User: The ribonuclease VapC from the Bacteroidota/Chlorobiota group presents a mostly helical site where hydrophobic side chains lie among charged ones. How can a 68-residue minibinder cover the greasy parts while accommodating the charges?

Target: MKYLLDSNICIHFFRGKFGVIDKLRTVGLRNCAISEITLAELVFGAENSDKPEKNHEIIEQFINQLTILPIIDSIRLYSKEKSRLRKEGKMINDFDLLIGCTAVEKDLIMVTENVKEFERISGIRIENWIKR

Starting binder: MDFFYDEEEFEKIKKEFVKEMKEVKKSGKKGITEESLKVLKKYYNKLKKKGIILTILIVKVFLEMYQN

Backbone model:
């Protein structure tokens, strides 16, 4: 397991945009994970979509192919990083910080378009699969 | 996996969780402690059986108790 995907990367995969389907085929979905926070974001997005039942089905098929990581094991790292970032004046959205700390804790590459936010986290490795 | 939840049931469990957290925080120790994490893990595991959304919600409640 090598990659932690954010919700935008997952949505691009669902929509077949930016070559994400081919990228995921190359790296293999078995080597990818999402945080339980990212799953919650995808589920909330599906509930608020024009076709909730269809989008929930897409999400269920997707999550059967990858690992869902709990955030509970990253709470201590989150706590330390939040304190450090507050002192440095570089605060991050709490959900993004929890997701990024999960990537660091599990030694995964954070896959995101939001490089500037996630790069504030100590020890994080980041890839942006989206070229616009 | 069950993505939907009973709001009334969650509020009942949330009240129990908050009560236990207040007891742990009476120690006066600053920040997240082993004792507070044990309480969080207890309710996280209880809620995991009921749906993934509930685990996120209880973690959110936990973090809000330490927001200041």
């Amino acid at each position: 397991m090598k990659y932690l995907l954010d919700s935008n990367i997952c949505i691009h995969f669902f929509r077949g945009k930016f070559g994400v389907i081919d990228k995921l085929r190359t790296v293999g979905l078995r080597n990818c994970a999402i945080s339980e926070i990212t799953l919650a974001e995808l589920v909330f997005g599906a509930e608020n979509s024009d076709k909730p039942e269809k989008n929930h089905e897409i999400i269920e098929q997707f999550i059967n192919q990858l690992t869902i990581l709990p955030i509970i094991d990253s709470i201590r790292l989150y706590s330390k990083e939040k304190s450090r970032l507050r002192k440095e004046g570089k605060m991050i959205n709490d959900f993004d910080l929890l997701i990024g700390c999960t990537a660091v804790e599990k030694d995964l590459i954070m896959v995101t378009e939001n490089v500037k936010e996630f790069e504030r986290i100590s020890g994080i490795r980041i890839e942006n699969w989206i070229k616009r | 996996m069950d993505f939907f939840y009973d709001e009334e049931e969650f509020e009942k469990i949330k009240k129990e969780f908050v009560k236990e957290m207040k007891e742990v925080k009476k120690s006066g120790k600053k920040g997240i402690t082993e004792e507070s994490l044990k309480v969080l893990k207890k309710y996280y595991n209880k809620l995991k059986k009921k749906g993934i959304i509930l685990t996120i919600l209880i973690v959110k409640v936990f973090l809000e108790m330490y927001q200041n």

Model: Each round tests replacements against the running best, initially the starting binder. All structures and outcomes here are computed, not measured.

User: Evaluate T33F in binder helix 2, where threonine only grazes target R76: better, worse or equivalent?

Model: Equivalent, by prediction. The ring rests against target R76 while binder L37 loses that contact, possibly an even trade. T33 stays.

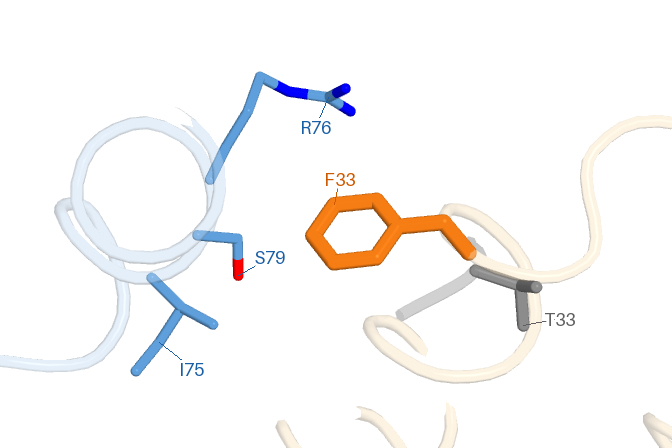
T33F near target I75, R76 and S79, with the old side chain gray, the new one orange and target residues blue. Here and below, any dashes link polar atoms that lie close in one sampled model; the text goes by what most predictions agree on, which may be fewer bonds.

User: Binder loop residue F3 lies against target V43. How does F3A look?

Model: Unremarkable, with predicted binding unchanged. Alanine makes no lasting contact, suggesting that the ring contributes little at this stage. F3 stays.

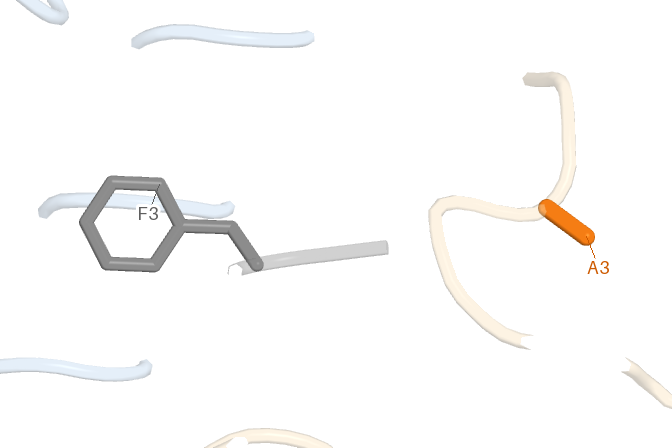
F3A, with the old binder laid onto the new pose and no target residue near enough to draw.

User: L63, in binder helix 3, touches target Y78. Does L63K reduce affinity?

Model: Yes, predicted affinity decreases, and no reliable pose emerges. A charge probably suits this aromatic neighbour poorly, and leucine stays.

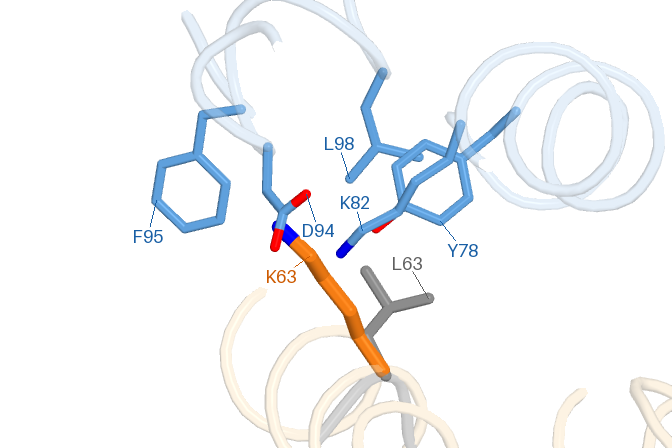
L63K laid onto the earlier pose, near target Y78, D94 and F95.

User: If we introduce L63R at that same contact, should we expect improvement?

Model: No, expect a decline, again without a dependable pose. Arginine can stack on aromatic rings, but partly burying its charge may cost too much. Leucine remains.

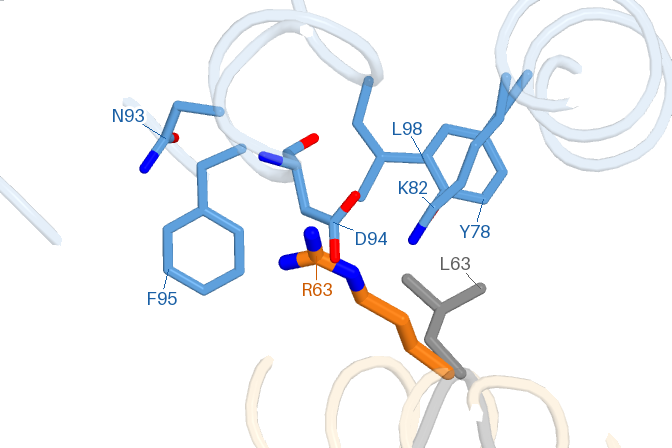
L63R laid onto the earlier pose, near target Y78, D94 and F95.

User: Binder loop residue F4 skims target E47. True or false: F4T would outperform the running best.

Model: False, they are predicted to tie. Threonine has no steady partner. Binder M1 gains a backbone hydrogen bond to target E60 and binder K60 meets target F95, while binder L37 leaves target R76. These shifts may cancel, and F4 stays.

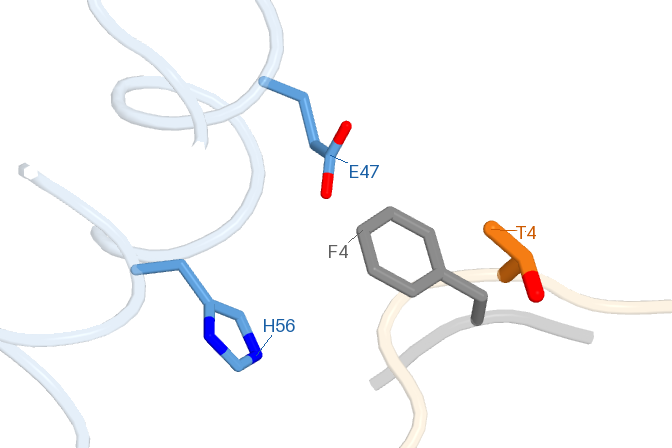
F4T beside target E47 and H56.

User: I56, in binder helix 3, sits against target E36 and I37. Is binding impaired by I56V?

Model: Not at all; predicted binding is greatly enhanced. Valine keeps both contacts and adds target A40. Binder M1 hydrogen-bonds through backbone to target E60 and binder F3 reaches target I59, although binder K41 nears the like charge of target R76. Removing one carbon may let the helix seat more snugly. I56V joins the running best.

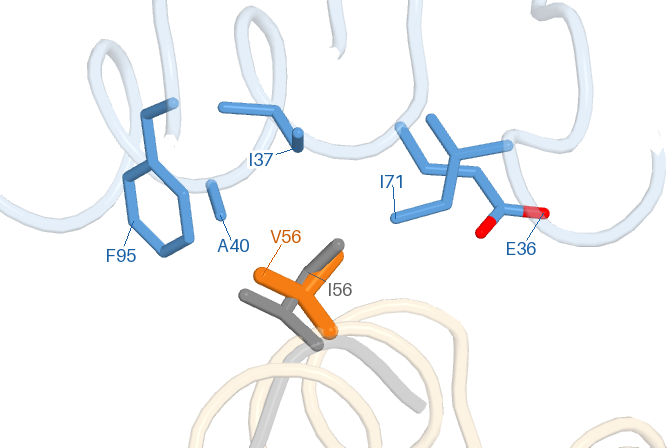
I56V among target E36, I37 and A40.

User: Evaluate V56N, replacing the valine that touches target E36, I37 and A40.

Model: A far worse binder, by prediction, with no trustworthy pose. Asparagine is similar in size, so the likely problem is burying a polar amide. Valine stays.

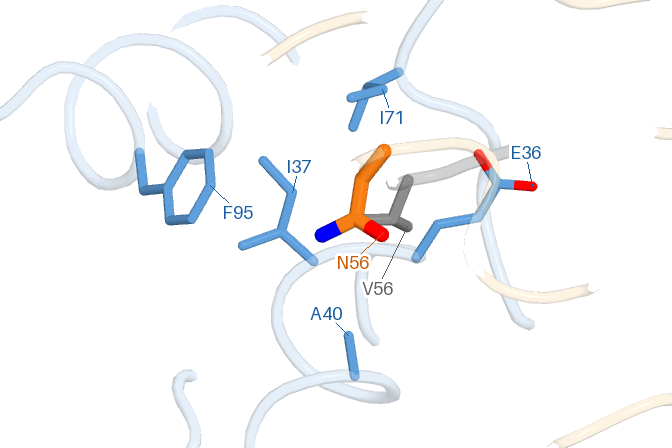
V56N among target E36, I37 and A40.

User: Q67, in binder helix 3, hydrogen-bonds to target D94. How does Q67N look?

Model: Predicted binding is essentially unchanged. The shorter amide bonds to both target K82 and D94, while binder F3 loses target I59. An extra hydrogen bond may earn little in competition with water. Q67 stays.

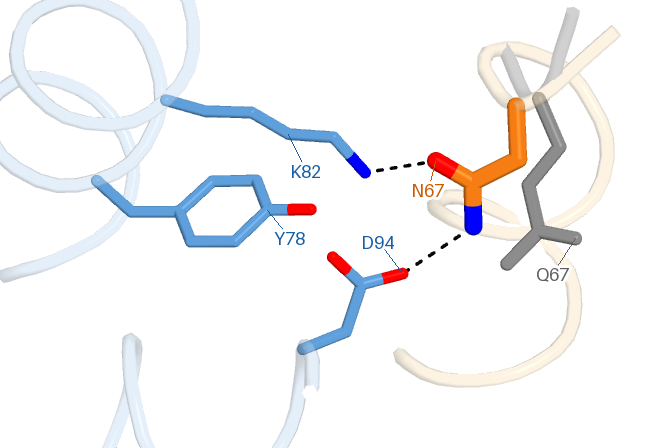
Q67N near target Y78, K82 and D94.

User: In binder helix 2, K41 touches target I72 near R76, and Y44 touches target I72 and hydrogen-bonds to target E36. Binder K60 and Q67, in helix 3, meet target F95 and D94 respectively. Does K41R/Y44A/K60R/Q67E reduce affinity?

Model: Yes, predicted affinity falls sharply, leaving no reliable pose. Losing the tyrosine or placing an acid beside target D94 could be responsible, but neither is tested alone. The set is dropped.

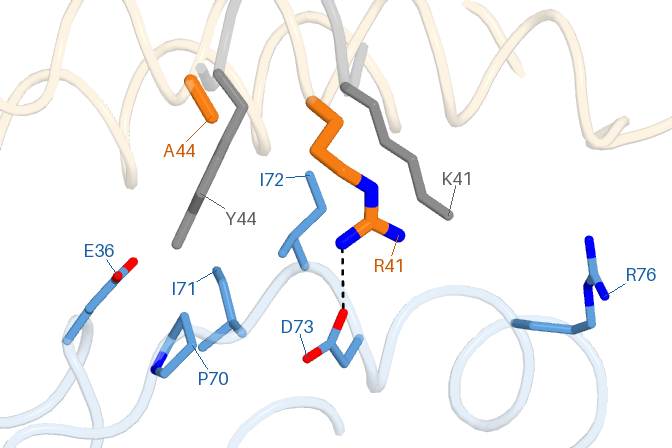
Y44A and K41R near target E36, I72 and R76.

User: Binder T33 now lacks a steady contact, and binder loop residue I52 touches target E36 and L39. Binder L63 and Q67 still meet target Y78 and D94. Should we expect improvement from T33F/I52V/L63M/Q67N?

Model: Yes, improvement is expected. Binder F33 covers target R76 and S79, V52 keeps its position's contacts, M63 spans target Y78, D94 and F95, and N67 leans on target K82. Binder F62 gains target I75, while binder I32 loses target Y78 and S79 and binder L37 loses target R76. Broader packing may help, though no single replacement can take the credit. All four carry forward.

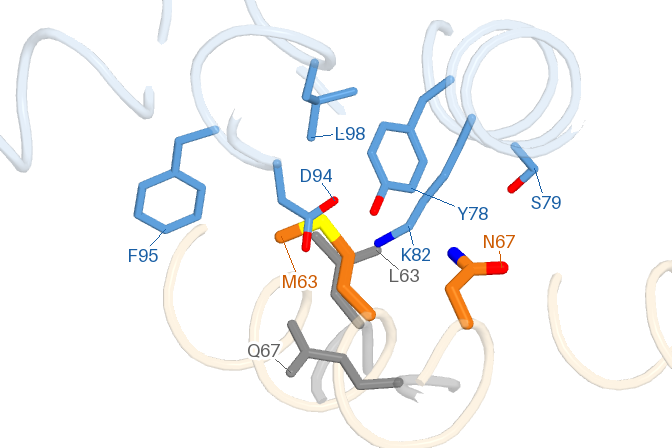
L63M and Q67N near target Y78, K82, D94 and F95.

User: I53, in binder helix 3, contacts target A40 and V43. True or false: I53V would outperform the running best.

Model: False, the prediction is a tie. Valine merely brushes target V43, so this position seems to tolerate some lost packing. Isoleucine stays.

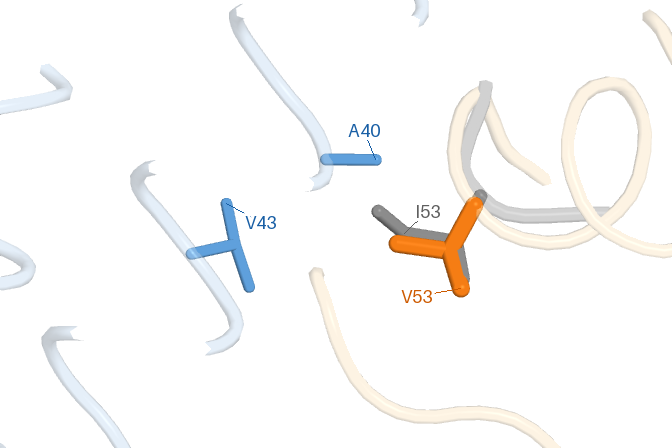
I53V beside target A40 and V43.

User: Binder Y44 engages target E36 and I72, binder V52 meets target E36 and L39, and binder M63 meets target Y78, D94 and F95. The binder's terminal N68 grazes target D94. Is binding impaired by Y44V/V52N/M63V/N68Q?

Model: Yes, severely, by prediction. Binder V44 loses target E36 and scarcely reaches I72, binder N52 keeps only target L39, binder V63 loses target F95, and Q68 has no steady partner. Binder F3 also leaves target I59 and I63. New contacts from binder F33 to target I75 and binder Y66 to target S79 apparently cannot offset such widespread losses. None of these replacements is kept.

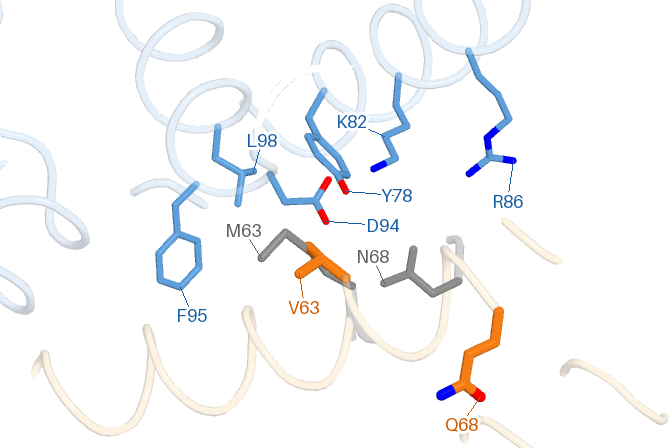
M63V and N68Q near target Y78, D94 and F95.

User: Binder F4 touches target E47 and H56, and binder E34, in helix 2, forms a salt bridge with target R76. Binder Y44 engages target E36 and I72, and binder F62, in helix 3, meets target I75. Evaluate F4L/E34K/Y44E/F62M.

Model: A far worse predicted binder, with no dependable pose. E34K could repel target R76 and Y44E could repel target E36, but the effects cannot be separated. The running best stands.

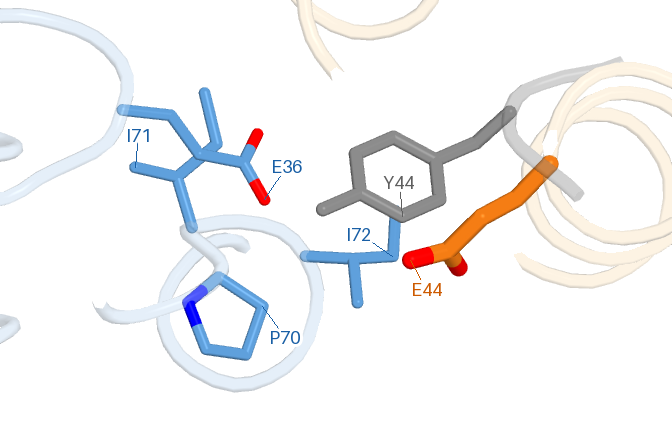
Y44E laid onto the earlier pose, near target E36 and I72.

User: The binder's first residue touches target I63 and makes a backbone hydrogen bond to target E60. How does M1H look?

Model: Unremarkable, with modelled binding unchanged. Histidine keeps the packing without the hydrogen bond, suggesting that the bond is dispensable. M1 stays.

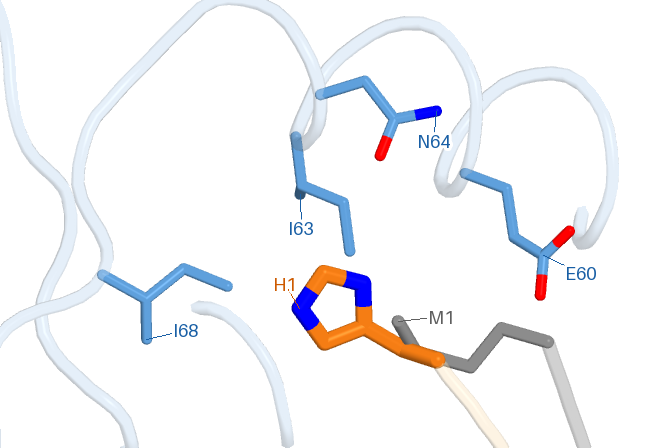
M1H near target E60 and I63.

User: Binder F4 still rests on target E47 and H56. Does F4K reduce affinity?

Model: No, predicted affinity seems steady. Lysine hardly reaches target E47, forming no salt bridge, and binder F3 loses target I63. This loop appears tolerant, and F4 stays.

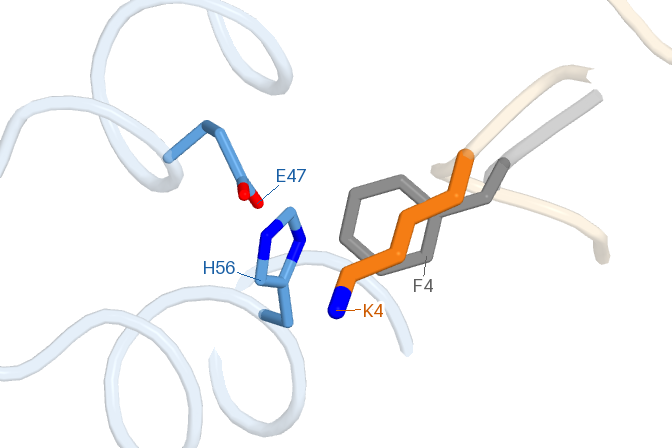
F4K beside target E47 and H56.

User: T55, in binder helix 3, hydrogen-bonds to target E36. If we introduce T55P, should the binder improve?

Model: Yes, improvement is expected. Proline only grazes target E36, but binder K48 now forms a salt bridge with that acid. Binder I53 gains target F44, while binder F4 loses target E47. Proline often fits a helix's first turn and may stiffen this one in a useful position. T55P carries forward.

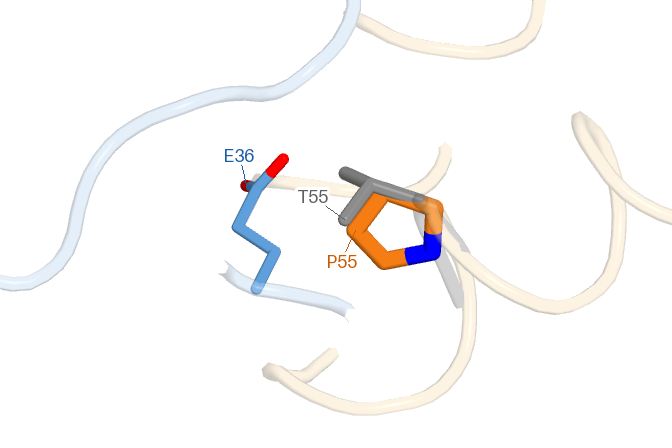
T55P beside target E36.

User: Binder E34 pairs with target R76, and binder V56 touches target E36, I37, A40 and F95. Binder M63 meets target Y78, D94, F95 and L98, and binder N67 meets target K82. True or false: E34Q/V56A/M63N/N67L would outperform the running best.

Model: False, it is predicted to underperform badly, and its pose is uncertain. Removing a salt bridge while weakening two hydrophobic contacts is a plausible cause, though individual blame is unknown. The set is dropped.

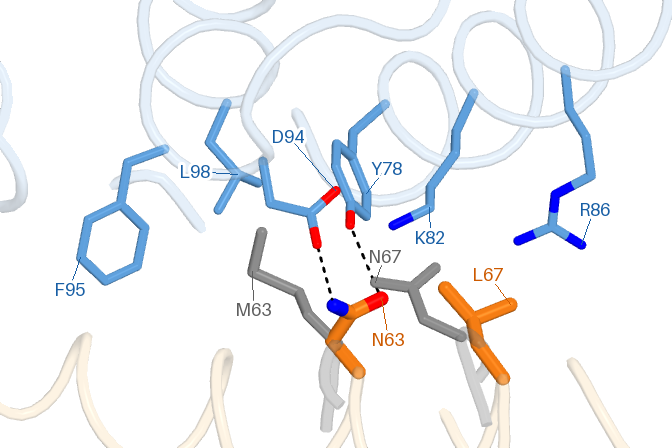
M63N and N67L near target Y78, K82, D94 and F95.

User: Is binding impaired by M63A alone, replacing the methionine against target Y78, D94, F95 and L98?

Model: Yes, predicted binding is impaired. Alanine only skims target Y78, K82 and D94 and loses F95 and L98, probably leaving the hydrophobic patch underfilled. Methionine stays.

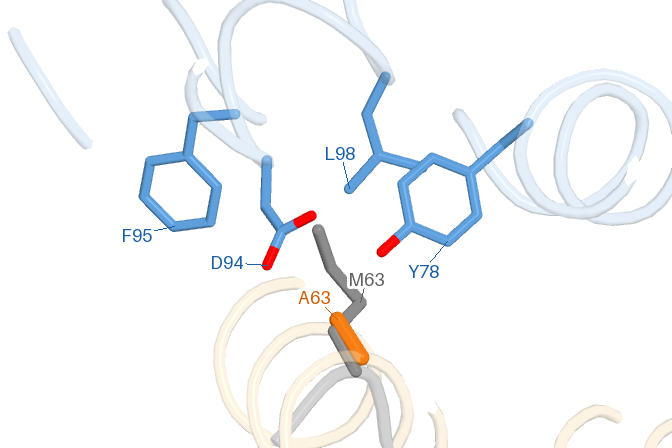
M63A among target Y78, D94, F95 and L98.

User: Which design is best overall, and what does this target want?

Model: The best carries T33F/I52V/T55P/I56V/L63M/Q67N. It is predicted to bind far better than the start, with a confidently modelled interface.

Final binder: MDFFYDEEEFEKIKKEFVKEMKEVKKSGKKGIFEESLKVLKKYYNKLKKKGVILPVLIVKVFMEMYNN

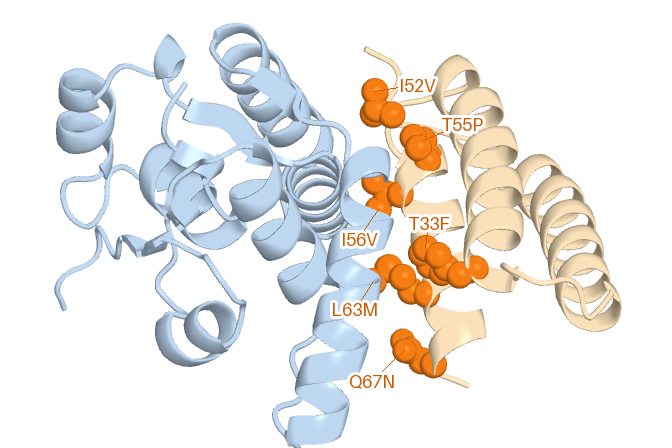
The final complex, with the target pale blue, the binder pale orange and side chains that differ from the start as orange spheres.

The predictions favor carefully sized hydrophobic side chains on binder helix 3: compact valine at 56, against target I37, A40 and F95, and a longer uncharged residue such as methionine at 63, against target Y78, F95 and L98. They also favor proline at binder 55, with binder K48 pairing with target E36.

On helix 2, the favored design keeps binder Y44 against target E36 and I72, and binder F33 and E34 against target R76. Support for these comes only from combined replacements, and T33F alone is neutral. Binder positions 1, 3, 4, 53 and 67 tolerate the single replacements tried.

The predictions argue against asparagine or the bulkier isoleucine at binder 56, and against a positive charge or alanine at binder 63. Less certainly, they discourage removing binder Y44 or facing target E36, R76 and D94 with like charges.